# A minibinder against the copper chaperone PCu(A)C

A methionine on a β-strand, with histidines and other methionines around it, gives this site its character. The target was the copper chaperone PCu(A)C from Oceanospirillaceae, and the binder was a 65-residue miniprotein. All structures and binding effects described here were predicted by computation, and none was measured in an experiment.

Target sequence: MKKLLIACSLFTSASLFACEDLHIVDPYARAMPPGQPNSAAFMTLSNHGKTDVAIVSAQSSVSEVTELHTHTEVDGVMQMRQIAQIDIPAETDVHLEPGGLHVMLIGLKTTLTEGEEIDLTLNLSDGTEKQLSIPVRQVMPMRSAEHGHGHSHSHKHSH

Starting binder: PESLAERYRRLYRHFEDTLRDFLRRNGIDERFEFERPEEPDERAIRRLAAEFNMFLDYYRRRLRR

That methionine is the target's M80. In the starting model, the binder's second helix lay across it and the nearby H71, H102 and M104, while a binder loop paired backbone to backbone with target M78. Each mutant carried one substitution and was compared with the template, meaning the best design up to that point.

## Helix 2 along the target's sheet

R61Y, near the C-terminal end of helix 2, was predicted to be neutral. The arginine had rested against target P98 and M140 and hydrogen-bonded to the M140 backbone. The tyrosine found no stable partner, and binder E35 also lost touch with target R81. These contacts apparently mattered little in the starting design, which remained the template.

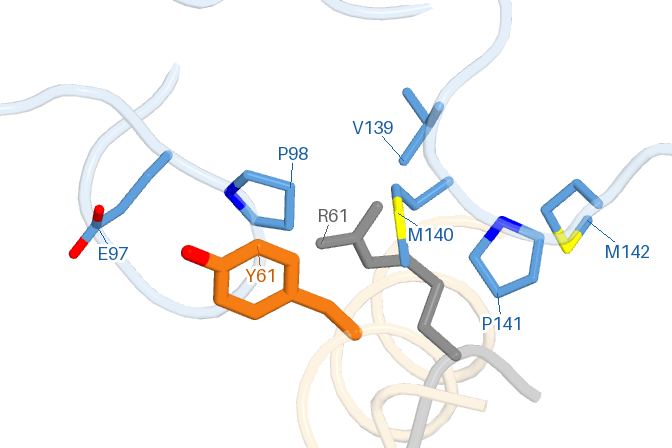
R61Y near target P98, V139 and M140, with the old side chain in gray, the new one in orange and target residues in blue. Throughout, dashed lines are the polar contacts of just the one model drawn; a bond that most other predictions lack is treated as absent in the text.

With R47M, computed binding went down sharply. Binder R47 had formed a salt bridge with target E67 and lain against H69. Methionine keeps much of arginine's length but has no charge, and the mutant could not be placed on the target with confidence. The ion pair with E67 may have helped to fix the position of the helix.

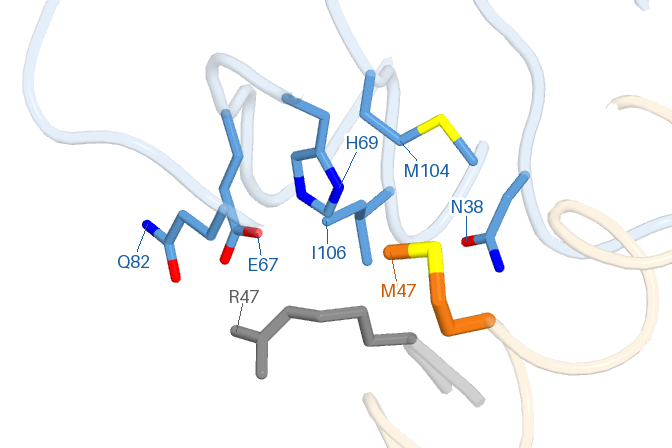
R47M with target E67, H69, Q82 and I106.

R43S, one turn earlier, came out far behind in the prediction. The arginine had leaned on target V65, a nonpolar contact of the kind its long carbon chain can supply. No reliable binding mode emerged for the mutant. Serine was probably too short and polar to cover the valine.

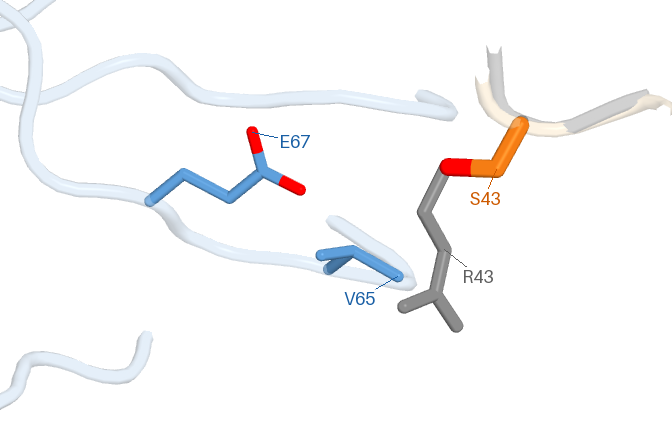
R43S, overlaid on the earlier design's pose, beside target V65 and E67.

E51K was predicted to be deleterious. The glutamate, in the middle of helix 2, had sat against target M80, whereas the lysine mutant had no dependable pose. The charge reversal may have been unwelcome so close to target R81 and the binder's own R47, though no modelled contact confirmed this.

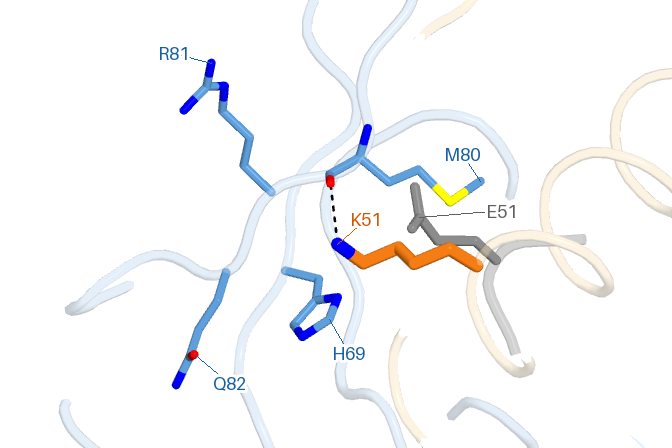
E51K among target H69, M80, R81 and Q82.

## The binder loop at the strand edge

F32I underperformed in silico. Binder F32 only grazed target V77 and M78, but it lay between R31 and E33, which both made backbone hydrogen bonds to M78. With isoleucine, the placement of the binder became uncertain. One possibility is that the phenylalanine supported the loop's shape in a way that a smaller, β-branched residue could not.

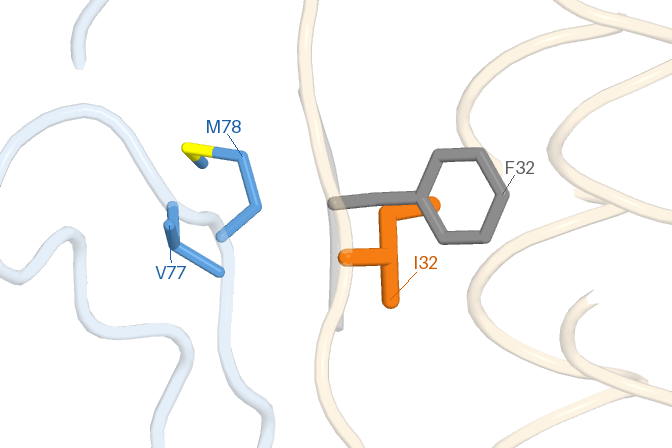
F32I next to target V77 and M78.

F32Y was predicted to be strongly deleterious. It added only a hydroxyl to a ring that scarcely met target V77 and M78, yet the model no longer settled on a trustworthy pose. Such light contacts do not explain so large a loss, although the result showed that an aromatic ring alone was not enough.

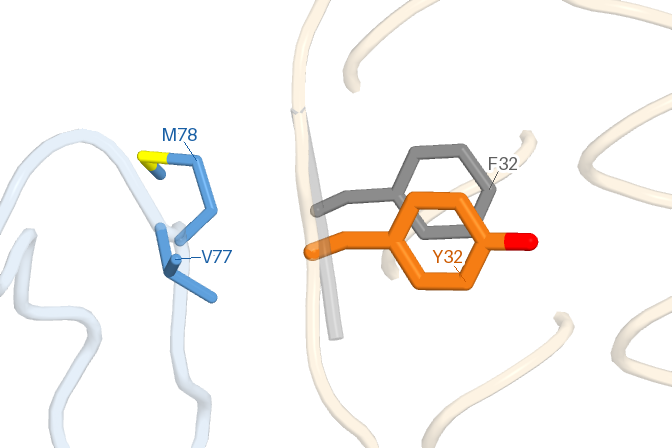
F32Y alongside target V77 and M78.

## The flank facing target R30 and N38

D57I left computed binding about where it was. The helix 2 aspartate had formed a salt bridge with target R30, and the isoleucine packed against the same arginine instead. Binder F55 also lost its contact with target H71. Nonpolar packing may have made up for the missing ion pair, but the template was unchanged.

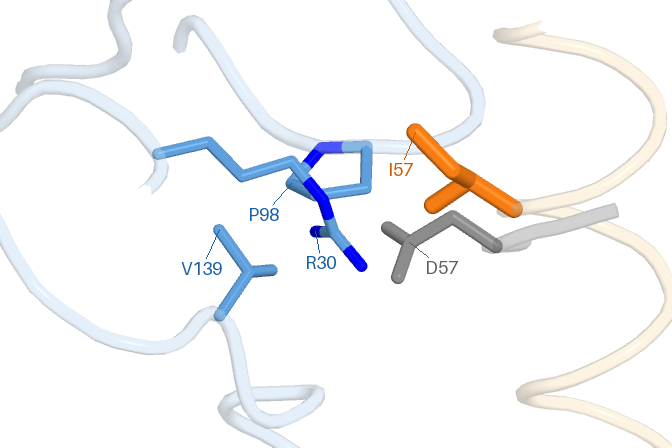
D57I with target R30, P98 and V139.

N53D came out far ahead in the prediction. The asparagine, one turn before binder D57, had merely brushed target Q36, while the aspartate made a hydrogen bond to target N38. The two side chains are almost the same shape, so the gain probably came from the carboxylate, a stronger hydrogen-bond acceptor whose charge also suits the nearby target R30. This mutant became the template.

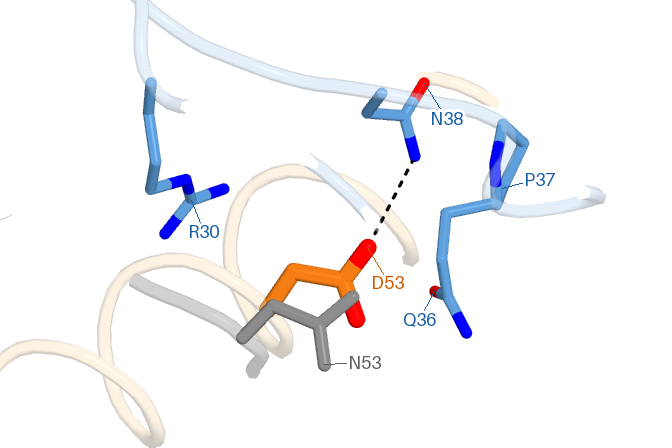
N53D near target R30, Q36, P37 and N38.

R60L lowered computed binding. Neither the arginine nor the leucine, further along helix 2, made a lasting contact with the target, so the interface offers no explanation. A charged residue may simply have suited this spot on the binder better than a hydrophobic one.

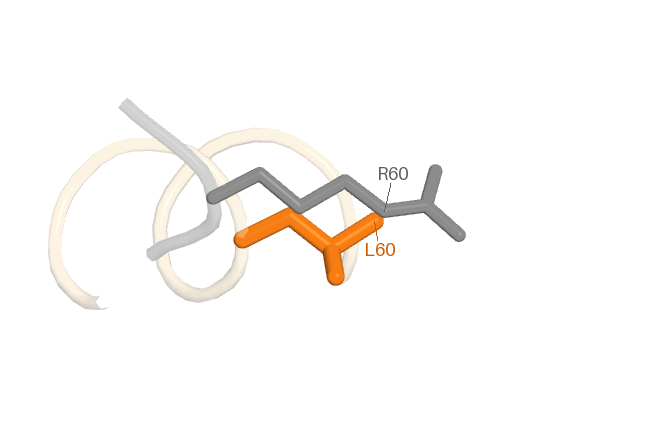
R60L, with no target residue close enough to be drawn.

## The strand around target M78 and M80, and the rim at N38

F32N came out behind in the prediction. In the N53D template, binder F32 packed against target M78, whereas the asparagine only skimmed V77 and M78. A small polar amide seemed a poor replacement for a ring beside a methionine.

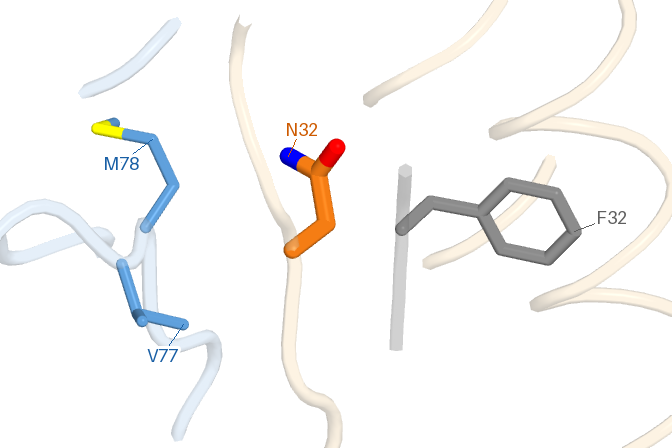
F32N facing target V77 and M78.

F32W also underperformed in silico. Tryptophan kept the contact with target M78, so touching that residue was not sufficient. With isoleucine, tyrosine, asparagine and tryptophan all predicted to be worse, the position appeared to need the particular size and shape of phenylalanine, perhaps for the sake of the loop itself.

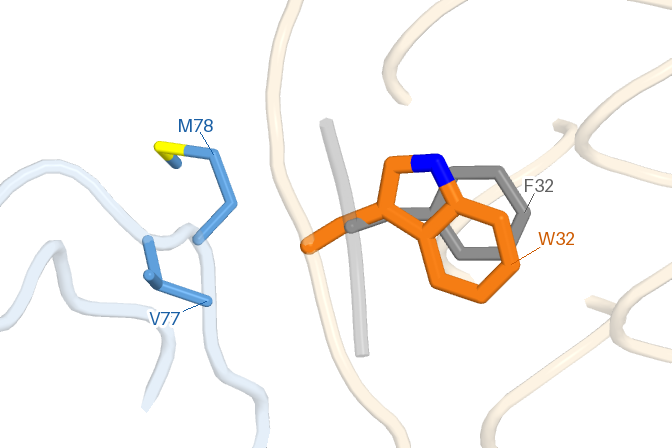
F32W against target V77 and M78.

E51Q was predicted to be neutral. Like the glutamate, the glutamine lay against target M80, and it added packing on H69 and hydrogen bonds to H69 and the M80 backbone. Binder Y58 also reached target M78. The extra contacts brought no net gain, and the substitution was not kept. Set beside E51K, this suggested that the negative charge was dispensable but a long, positive side chain was unsuitable.

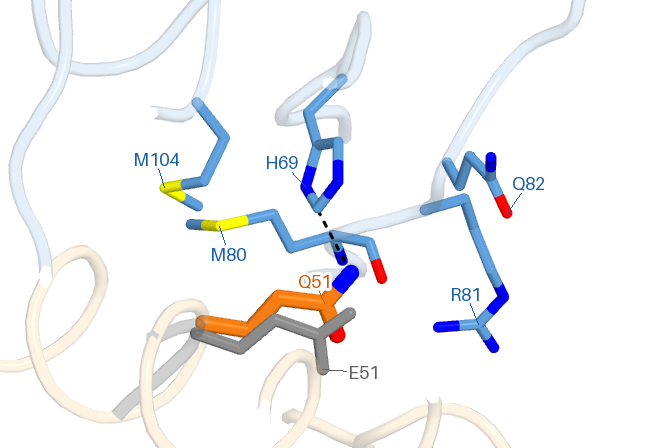
E51Q with target H69, M80 and R81.

A49S made no appreciable difference to computed binding. The helix 2 alanine had been at the very edge of target N38, and the serine was only marginally in contact with P37 and N38. Its hydroxyl found no hydrogen-bond partner on the target, and binder M54 lost contact with target H102. The template kept its alanine.

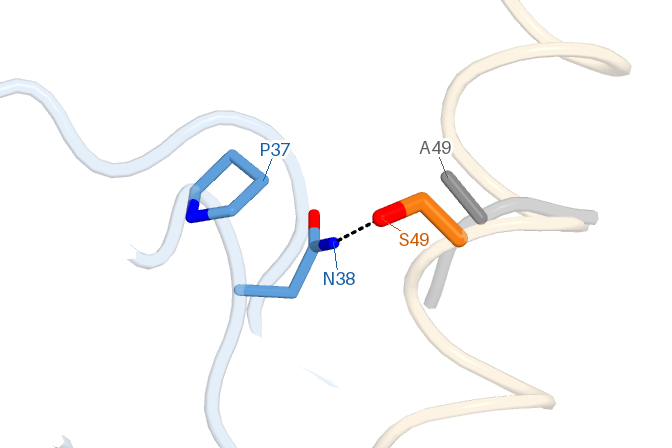
A49S beside target P37 and N38.

## The two ends of helix 2

R43L was predicted to be beneficial. In the template, the arginine touched target V65 and formed a salt bridge with E67. Leucine gave up that bridge and packed against both V65 and I106. Elsewhere, binder R47 gained contact with target I106 as binder A50 lost it, and binder D53 exchanged its hydrogen bond to target N38 for a salt bridge with target R30. Together with R43S, this suggested that position 43 needed nonpolar bulk more than charge. R43L joined N53D in the template.

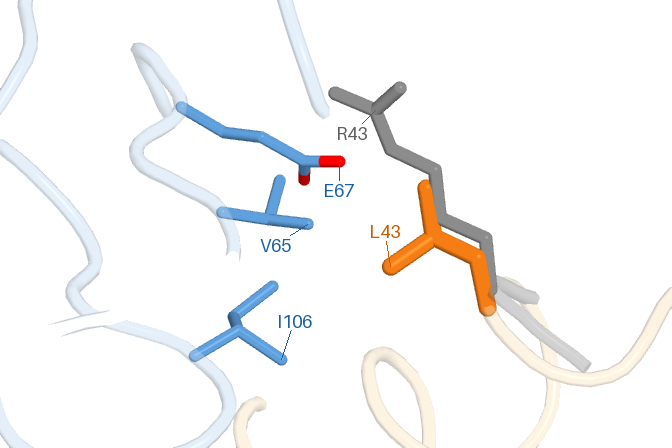
R43L with target V65, E67 and I106.

E51H came out level with the new template in the prediction. Where the glutamate had touched only target M80, the histidine packed against H69, M80 and R81 and hydrogen-bonded to H69. Binder R47, meanwhile, lost its contact with target I106. As with glutamine, a better-connected side chain gave no overall advantage, and it was not adopted.

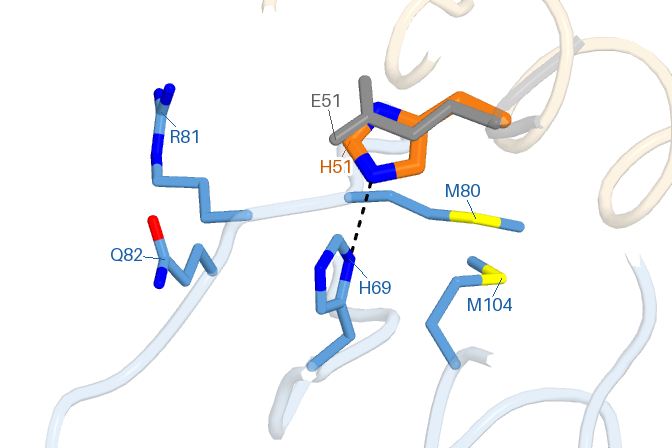
E51H among target H69, M80 and R81.

R64M, just past the end of helix 2, outperformed the template in silico. The arginine had no persistent contact with the target, but the methionine settled onto target V139 and P141. Binder R61 gained a hydrogen bond to the backbone of target M140, while binder L43 lost touch with target I106. A flexible, hydrophobic side chain plausibly suited this nonpolar loop and extended the interface. The template now carried R43L/N53D/R64M.

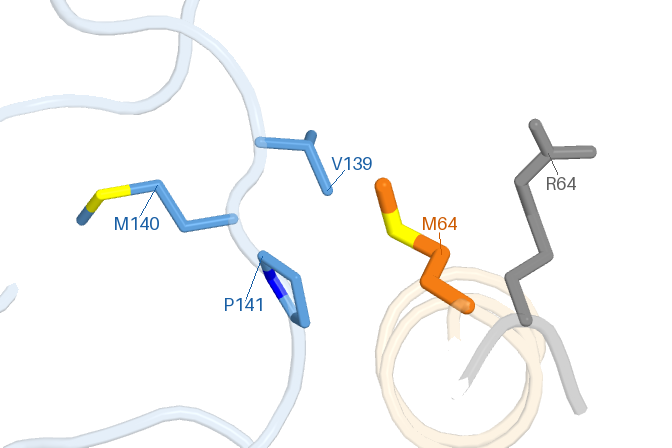
R64M with target V139, M140 and P141.

With R46D, computed binding went down. Binder R46, early in helix 2, had formed a salt bridge with target E64, and the aspartate did no more than graze target I106. At the far end, binder M64 lost contact with target P141. The likely cause was the replacement of an attractive charge pair by a short acidic residue near a glutamate.

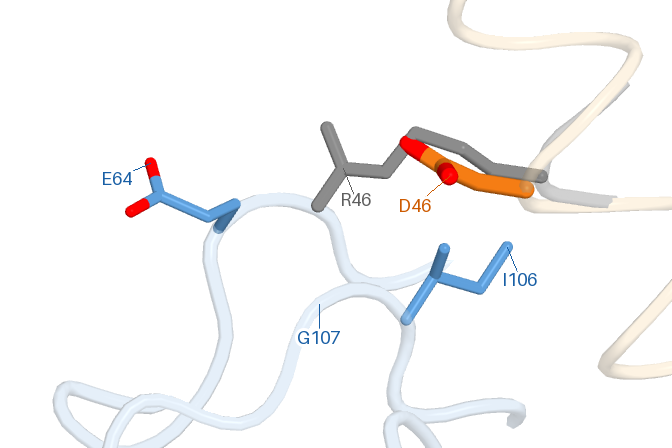
R46D near target E64, I106 and G107.

## The methionine and histidine cluster

M54L underperformed in silico by a wide margin. Binder M54, at the center of the interface, contacted target A40, F42, M80, H102 and M104. Leucine kept A40, H102 and M104 but no longer reached F42 or M80. Around it, binder L43 and R46 picked up target I106, and binder R47 lost target Q82. Binder R61 lost target M142 and gained a hydrogen bond to the V139 backbone. Leucine is also hydrophobic, so the pocket seemed to need methionine's longer, unbranched and flexible chain.

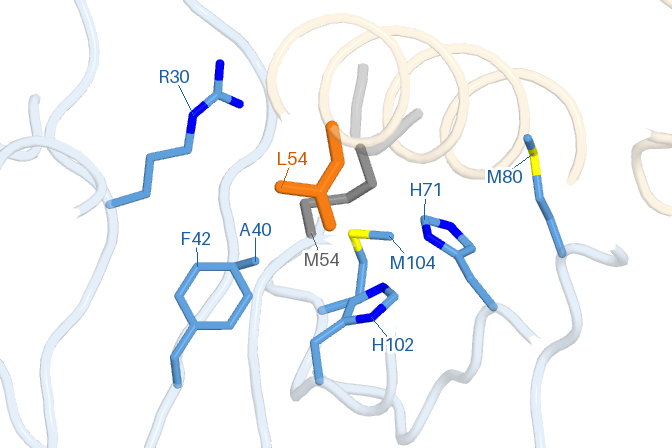
M54L surrounded by target A40, F42, M80, H102 and M104.

E51H, now made on the template that included R64M, was again predicted to be neutral. The histidine kept the glutamate's contact with target M80 and both packed on and hydrogen-bonded to H69. Binder R46 gained contact with target I106 as binder R47 lost it, and binder E33 lost its salt bridge with target R81. Gains and losses may have cancelled, and the glutamate stayed.

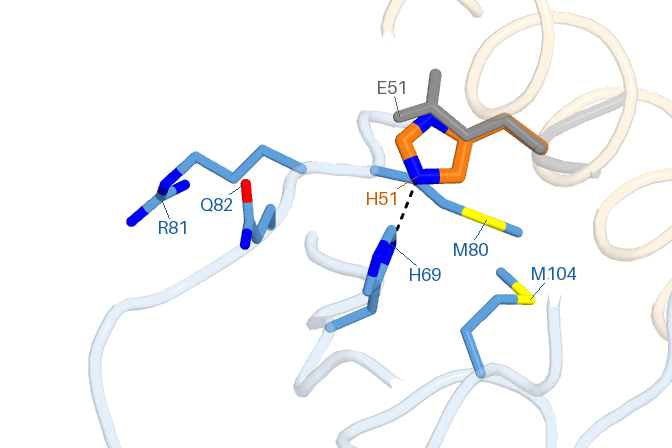
E51H in the R64M-containing template, with target H69, M80 and R81.

## The assembled interface

The best design was R43L/N53D/R64M. It came out far ahead of the starting binder in the prediction, and its interface was modelled with confidence.

Final binder: PESLAERYRRLYRHFEDTLRDFLRRNGIDERFEFERPEEPDELAIRRLAAEFDMFLDYYRRRLMR

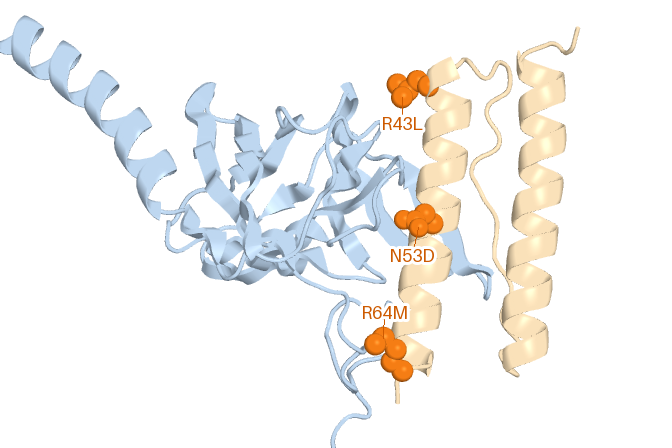
The whole final complex, with the target in pale blue, the binder in pale orange and the side chains that differ from the start as orange spheres.

## What the target wants from a binder

The predictions favored a methionine at binder position 54, reaching into the pocket formed by target A40, F42, M80, H102 and M104. Beside it, binder F55 and Y58 covered target H71, and the binder's R31 and E33 paired with the backbone of target M78, though none of these was varied. Between those two loop residues, phenylalanine was preferred to every alternative tried at position 32.

Around this core, the models favored complementary charges: arginines at binder positions 46 and 47 for target E64 and E67, and aspartate at 53 near target R30 and N38. At the ends they favored hydrophobic side chains, with leucine at 43 on target V65 and methionine at 64 on target V139 and P141. Binder positions 49, 57 and 61 tolerated the substitutions tested, and 51 accepted glutamate, glutamine or histidine.

The predictions argued most strongly against leucine at 54, serine at 43, tyrosine at 32 and swapping the charged R47 for methionine. They also disfavored lysine at 51, aspartate at 46 and leucine at 60. Extra contacts alone did not ensure better computed binding, and the gains came from matching a side chain's charge or nonpolar bulk to the patch it faced.